A lone tyrosine, the only aromatic residue in the site, sits among aliphatic and charged side chains on the helical surface of the target, a probable TetR-family transcriptional regulator from Flavobacteriaceae. All structures and outcomes described here were predicted by a structural model, and none was verified by experiment.

Target sequence: MRPQKVEDLQVLKGFISVFRAKGYEGASLNELAAASGLKKASLYHRFPGGKKEMALAVLNYIEEWIEKNIYGVLVDSTKPEKERIEMVVKNINDLYSGGVESCMFRSLSLDLGIALFGKEIKRGTELWIKGFLIFGMEIGMPKDSAAELASQSYIDIQGSLVLSKSIGTTVPFLKALKKIEKAYS

Starting binder, 70 residues: MSVEPVPLSPESQRALDAAFEEIRRAGTPEARRRLARERSRQQAGLLDIRQRGQFLEALLDLPSALDAAD

A model of the two together, with the target as the first chain:
């Protein structure tokens, strides 16, 4: 896994804010430059493949984050199971800022995004769900039940983010996280 | 749901095979899970994150035919 540079992280966070607000199609190069803190010429130099390359860099960063902070935590046999599920729930809460931020995979799948980024989105999503599947089996669930719960937990997170935005409160998201923590305890 | 596998070193593959044999002999599902955790913990320093998950998953997902052989 290639480590993210500090300056690259600042740039990627800028891209994330634009893509989250505008989607892939709606994001402009001017907005991406401004949000990243780069002059437009520097942006083209660093990302000669343009907006598509910037979105792929974001998606690679998110997959690396999932690997470290979701999958890696859940499969870390050196830590007690209770500590692992608590840390993962905390990491998910932090990823979505307590439920106020939307999912980047959903933002980048709109319109042409699924045709362009379907492999990357699938790969990150499956890695996330696999971590929960392995953890569920470790704590004693049969494989089919563990797979069902892993998929349902992901559905509940995404649906609760949508609901929280629609009704103007993070309560659905926070309840979804508590339900997940309890189900894996 | 499928995550692309990462190859194990010959040393880690031998450790996996040996752990399979230990777990196959364990008398209860709880003992098998305990062994899976212990052997995965022992290998963790030799494995990257993806390999750690693969190692643990392989030990937890032993075929039920091994259990039914009792």
């Amino acid at each position: 896994m290639r480590p993210q540079k500090v300056e690259d992280l600042q740039v990627l966070k800028g891209f994330i804010s634009v893509f989250r607000a505008k989607g892939y199609e709606g994001a402009s190069l001017n907005e991406l430059a401004a949000a990243s803190g780069l002059k437009k010429a520097s942006l083209y130099h660093r990302f000669p493949g343009g907006k598509k390359e910037m979105a792929l860099a974001v998606l690679n960063y998110i997959e690396e984050w999932i690997e470290k902070n979701i999958y890696g935590v859940l499969v870390d046999s050196t830590k007690p199971e209770k500590e692992r599920i608590e840390m993962v729930v905390k990491n998910i809460n932090d990823l979505y800022s307590g439920g106020v931020e939307s999912c980047m995979f959903r933002s980048l799948s709109l319109d042409l995004g699924i045709a362009l980024f379907g492999k990357e989105i699938k790969r990150g999503t499956e890695l996330w769900i696999k971590g929960f599947l392995i953890f569920g089996m470790e704590i004693g669930m049969p494989k089919d039940s563990a797979a069902e719960l892993a998929s349902q937990s992901y559905i509940d997170i995404q649906g609760s983010l949508v609901l929280s935005k629609s009704i103007g409160t993070t309560v659905p998201f926070l309840k979804a996280l508590k339900k997940i923590e309890k189900a894996y305890s | 749901m499928s995550v692309e596998p990462v190859p194990l070193s010959p040393e880690s593959q031998r450790a996996l095979d040996a752990a399979f044999e230990e777990i196959r002999r364990a008398g209860t599902p709880e003992a098998r899970r305990r062994l899976a955790r212990e052997r995965s913990r022992q290998q963790a320093g030799l494995l990257d994150i993806r390999q750690r998950g693969q190692f643990l998953e392989a030990l937890l997902d032993l075929p039920s035919a091994l259990d039914a052989a009792d």

In the starting model, binder helix 3 placed I49 against that tyrosine, Y71, and ran across the site from target E63 to K143. Binder helix 2 added three arginines, and the N-terminal loop lay along target E126 to K130. Each trial made replacements in the baseline, meaning the best binder up to that point.

## Trial 1

All told, the R37Q, I49E, E57V variant was predicted to bind much more weakly than the baseline. It had no reliable pose, so only the old contacts could be read. Binder R37 and E57 had formed salt bridges with target E81 and K130, which glutamine and valine cannot do. Binder I49 had rested against target Y71 and E67, where a glutamate would probably be repelled.

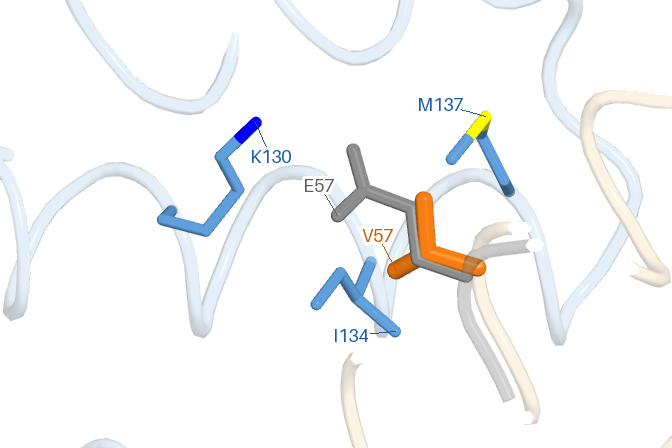
E57V laid onto the earlier pose near target K130, I134 and M137, with the old side chain gray, the new one orange and target residues blue. The close-ups each come from a single predicted structure, whose polar contacts are dashed; the discussion ignores those that don't recur across predictions.

## Trial 2

Under R33Y, I49V and L56V, predicted affinity went down sharply. Binder Y33 hydrogen-bonded to the backbone of target E138 and G140, but farther along helix 2, R41 let go of target S77 and T78. On helix 3, V49 traded target E67 for G72, and V56 no longer reached target V75. The shorter side chains may have filled this patch less well.

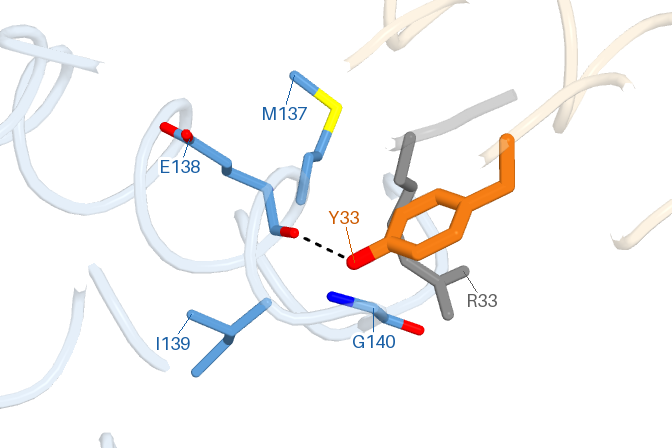
R33Y beside target M137, E138, I139 and G140.

## Trial 3

Between the A44I, R52Q variant and the baseline, the predicted binding advantage went to the baseline by a wide margin. Binder A44 (helix 2) and R52 (helix 3) had only grazed target T78 and V75, and the variant could not be placed with confidence. Those slight contacts did not explain the loss.

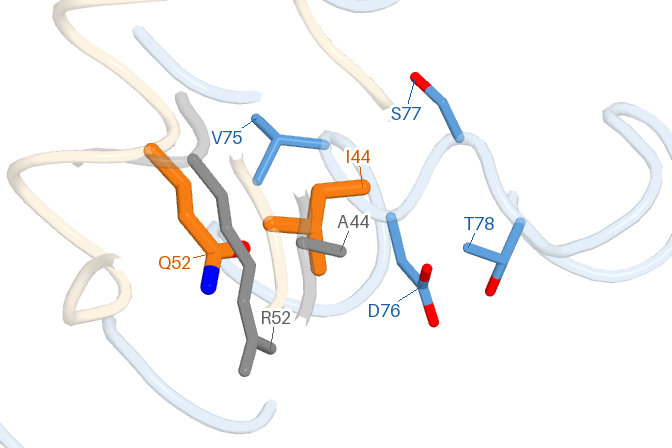
A44I and R52Q near target V75, D76, S77 and T78.

## Trial 4

In the M1V, S2F variant, the modelled interaction was strengthened, and both replacements entered the baseline. In the binder's N-terminal loop, V1 kept methionine's packing against target E126 and I129 and its backbone hydrogen bond to K130, and now also packed against that lysine. Binder F2, like the serine, only brushed target E126. A snugger valine is a plausible cause, though neither replacement was tested alone.

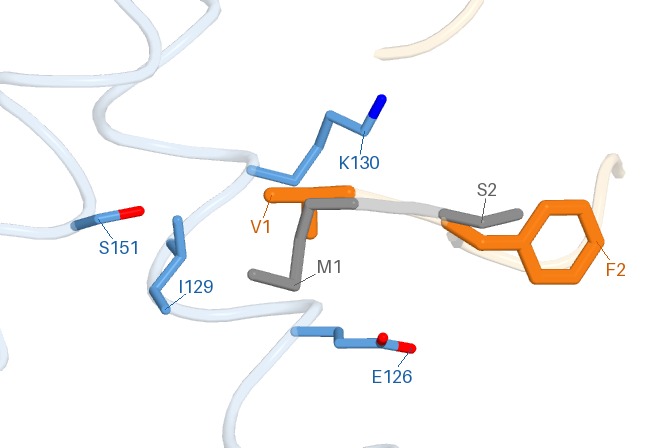
M1V and S2F with target E126, I129 and K130.

## Trial 5

Carrying S64Q, the binder was predicted to attach more firmly, and the replacement was kept. Serine, late in helix 3, had scarcely reached target K143, whereas the longer glutamine packed against it. That extra reach probably helped. Binder F2 also gained a backbone hydrogen bond to target E126.

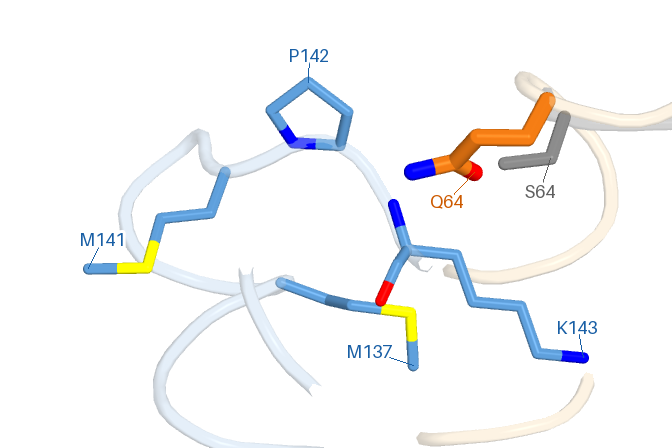
S64Q beside target M137, M141, P142 and K143.

## Trial 6

For the F20K, D67N variant, the computed strength of binding grew, making it the baseline. Neither binder position, in helices 1 and 3 respectively, made steady contact with the target before or after, so contacts did not explain the gain. An effect on the binder's own fold or net charge is possible.

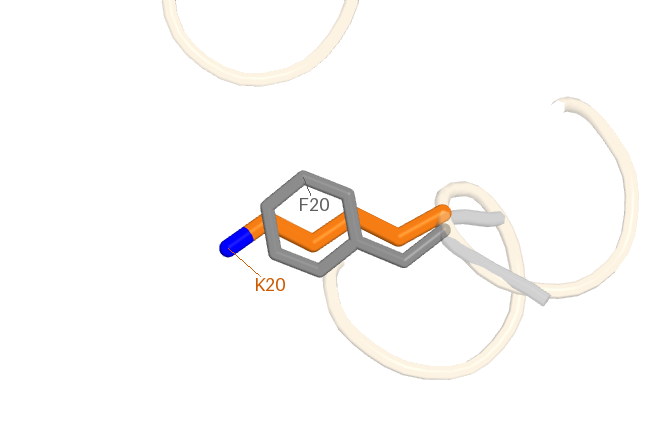
F20K, with no target residue close enough to draw.

## Trial 7

Overall, the E57D, D61N variant was expected to bind far more weakly, and no dependable pose emerged. On binder helix 3, E57 had formed a salt bridge with target K130 and packed against I134, while D61 had paired with target K143. Aspartate shortens the first acid and asparagine neutralises the second, which may have loosened both lysine contacts in this version of the helix.

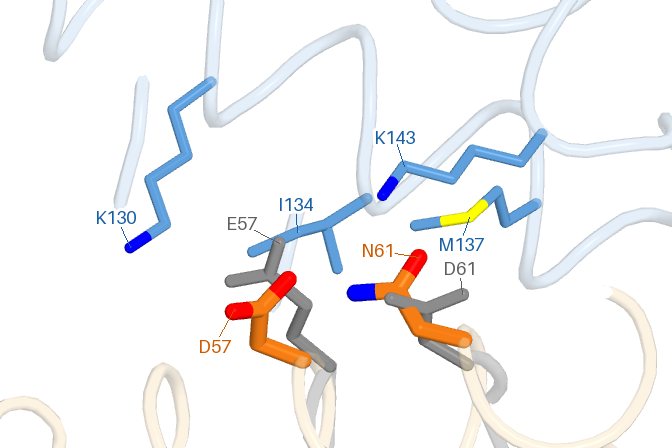
E57D and D61N near target K130, I134, M137 and K143.

## Trial 8

With F2E, R37W and R50H, modelled affinity fell steeply. Binder R37 had formed a salt bridge with target E81, and binder R50 with target E63 and E67. The new tryptophan contacted target S77 instead, and the histidine kept the packing but offered a hydrogen bond to E67 in place of the bridges. Binder position 2 also lost its backbone bond to target E126. Leaving the target's acids unpaired was probably costly.

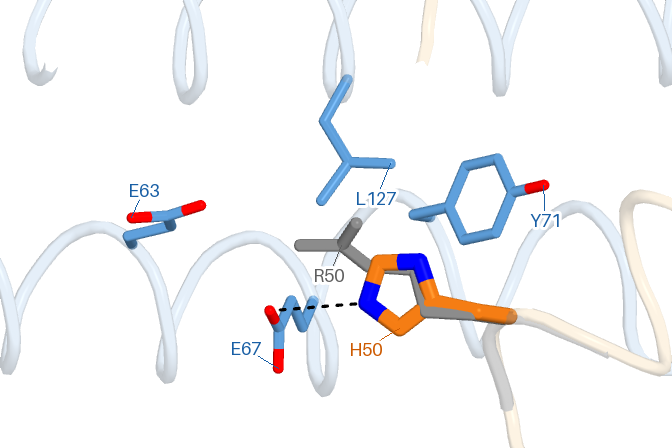
R50H among target E63, E67, Y71 and L127.

## Trial 9

Setting F2K, I49P and R50N against the baseline gave the baseline a large advantage in predicted binding. Binder P49 and N50 only skimmed target E67 and Y71, the arginine's salt bridges were gone, and K2 lacked the backbone bond to target E126. Binder D48 now sat close to the like-charged target E67. Proline may also have altered the local backbone of helix 3.

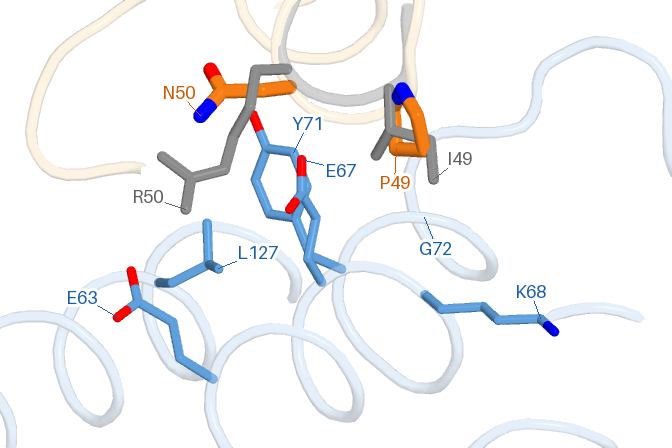
R50N and I49P near target E63, E67, Y71 and L127.

## Trial 10

In the E21A, E57D variant, the predicted interaction was greatly weakened, leaving no trustworthy pose. Binder E21, in helix 1, had made no lasting target contact. Suspicion therefore fell on shortening the acid that reached target K130, as in trial 7, although E21A could not be excluded.

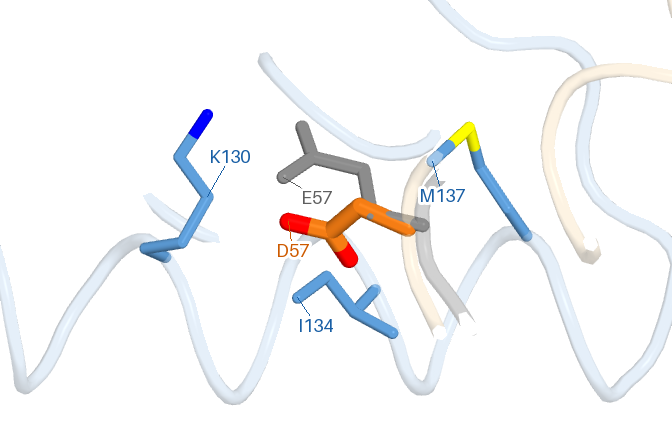
E57D laid onto the earlier pose, with target K130, I134 and M137.

## Trial 11

Carrying D17E and E57D, the binder was expected to attach far less firmly. Again it could not be placed reliably, and again the helix 1 residue had no steady target partner. The recurrence suggested that this baseline tolerated a shorter side chain opposite target K130 and I134 poorly.

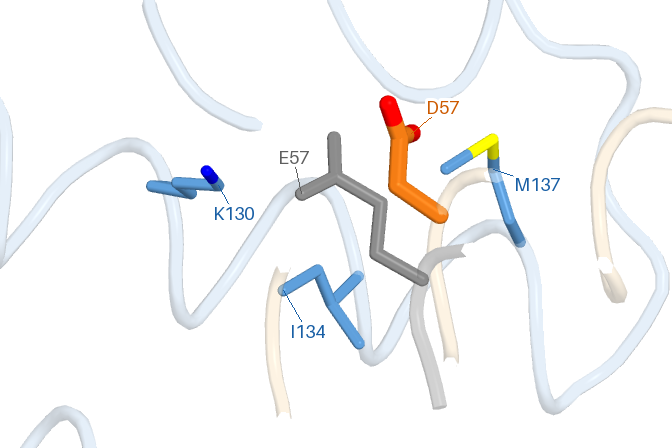
E57D beside target K130, I134 and M137.

## Trial 12

For the F2L, R37K, R41M variant, predicted binding strength shrank markedly. On binder helix 2, K37 kept the positive charge but lay against target S77, giving up E81 and E138. Arginine's longer reach and broader hydrogen-bonding group may be needed there. Binder M41 packed against target S77 and T78 without a hydrogen bond. At the N-terminus, L2 lacked the backbone bond to target E126, and binder V1 lost its packing.

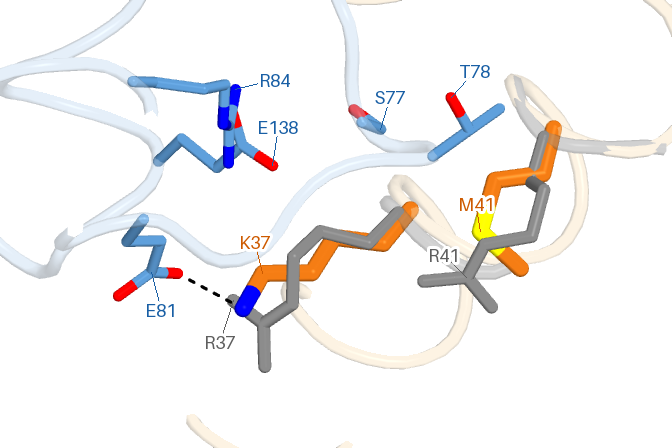
R37K and R41M near target S77, T78, E81 and E138.

## Trial 13

All told, the Q43R, L47M variant was predicted to bind about as well as the baseline, which stayed unchanged. These binder positions, in helix 2 and the following loop, had no steady target contact with either the old or the new side chains, consistent with the neutral result.

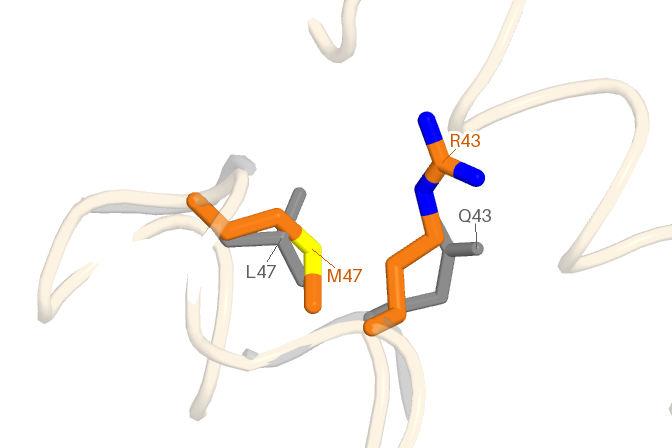
Q43R and L47M, with no target residue near enough to show.

## Trial 14

Under R34A and E57D, computed affinity dropped a long way, and the pose was uncertain. Binder R34, in helix 2, had not engaged the target consistently. The shortened acid facing target K130 was again the likelier cause, though it was not tested alone.

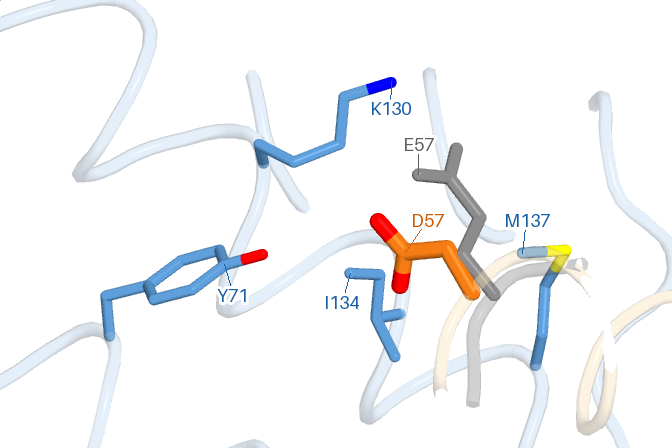
E57D laid onto the earlier pose, with target Y71, K130, I134 and M137.

## Trial 15

Between the E57D, D61N, P63V variant and the baseline, the predicted binding advantage went to the variant, and all three replacements were carried forward. Binder D57 kept the salt bridge to target K130, and N61 hydrogen-bonded to target K143. Binder Q64 gained packing against target M137 and a hydrogen bond to the M141 backbone.

Only P63V separated this variant from that of trial 7, so it made the difference, despite having no steady target contact. Proline cannot donate a helical backbone hydrogen bond, and removing it may have let helix 3 settle so that the shorter aspartate sufficed.

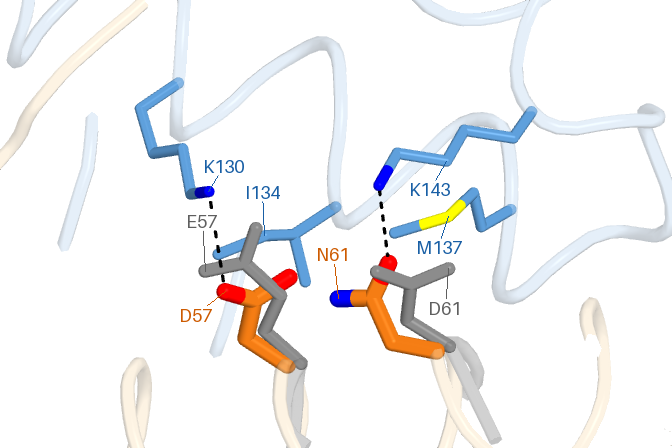
E57D and D61N with target K130, I134, M137 and K143.

## Trial 16

In the V1S, L56V variant, the modelled interaction was weakened. Binder S1 kept contact with target K130 but lost E126 and I129. Binder V56 only grazed target V75 and I134, where leucine had packed. Both replacements removed nonpolar surface, and valine at 56 again appeared too short.

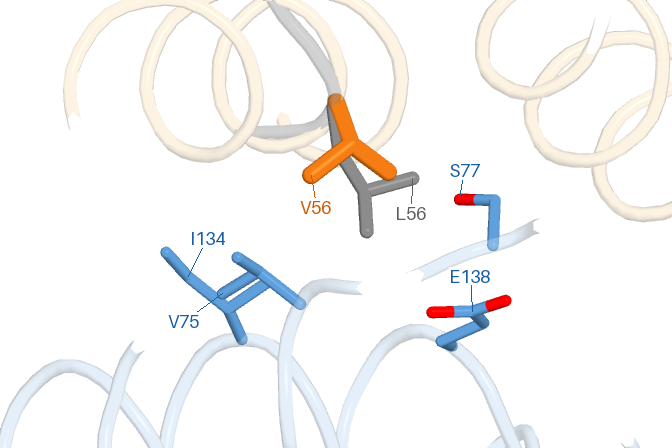
L56V near target V75, S77, I134 and E138.

## Trial 17

Carrying R41Q, I49N and L56I, the binder was predicted to attach less firmly. Binder I56 preserved the packing against target V75 and I134, while Q41 hydrogen-bonded to the backbone of target S77 but lost T78. Binder N49 touched target G72 in place of E67 and Y71. A small polar side chain probably suited the tyrosine poorly, though its share of the loss was not isolated.

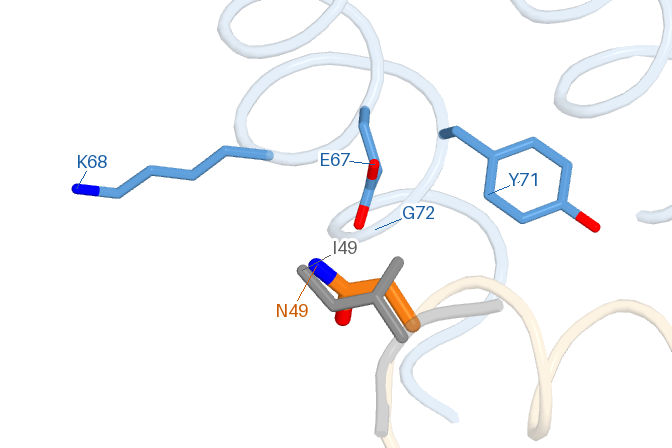
I49N beside target E67, K68, Y71 and G72.

## Trial 18

For the G53A, Q64E variant, the expected strength of binding shrank. The new methyl at binder position 53 met target Y71 and V75, but binder L56 lost V75, perhaps through crowding. Binder E64 held on to target K143 while losing M137, P142 and the bond to the M141 backbone. Unlike glutamine's amide, a carboxylate cannot donate a hydrogen bond.

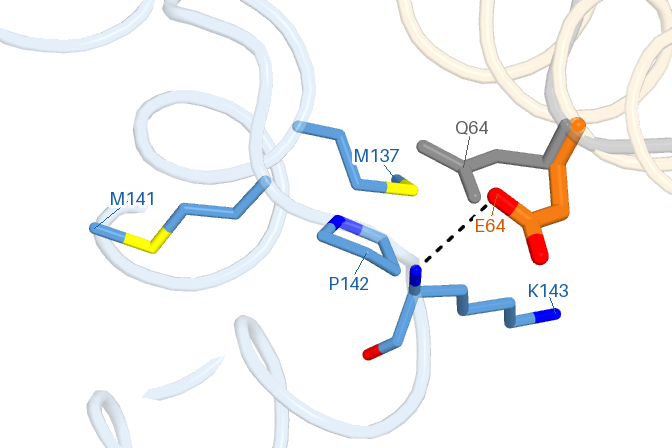
Q64E with target M137, M141, P142 and K143.

## The resulting design

The best design came from trial 15 and was predicted to bind far better than the start, with a confidently modelled interface. It carried M1V, S2F, F20K, E57D, D61N, P63V, S64Q and D67N.

Final sequence: VFVEPVPLSPESQRALDAAKEEIRRAGTPEARRRLARERSRQQAGLLDIRQRGQFLDALLNLVQALNAAD

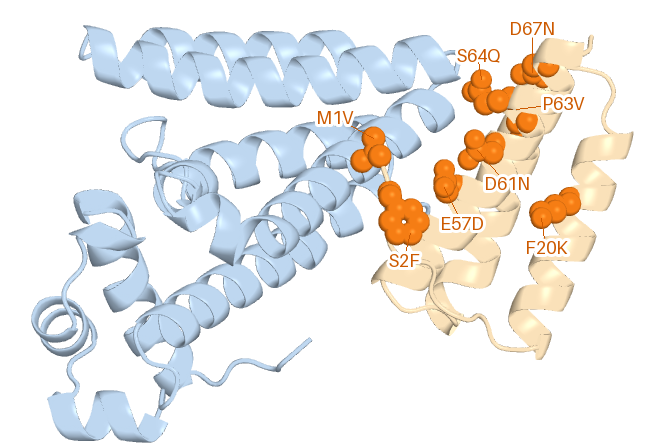
The whole final complex, with the target pale blue, the binder pale orange and side chains that differ from the start as orange spheres.

The predictions favored a nonpolar stripe on binder helix 3: I49 against target Y71, L56 against target V75 and I134, and L60 against target I134 and M137. Around it they favored complementary charges, with binder R50 pairing with target E63 and E67, binder R37 with target E81, and an acid at binder position 57 with target K130. At the edges, the binder amides N61 and Q64 suited target K143 and the adjoining loop, binder V1 and V3 packed around target K130, and binder R33 and R41 rested on target loops.

Variants fared worse when they shrank binder I49 or L56, made position 49 polar, gave up R37 or R50, or combined alanine at 53 with an acid at 64. These replacements came in groups, so each warning is an inference. Aspartate at binder position 57 was disfavored whenever proline remained at 63, and was favored only together with N61 and V63.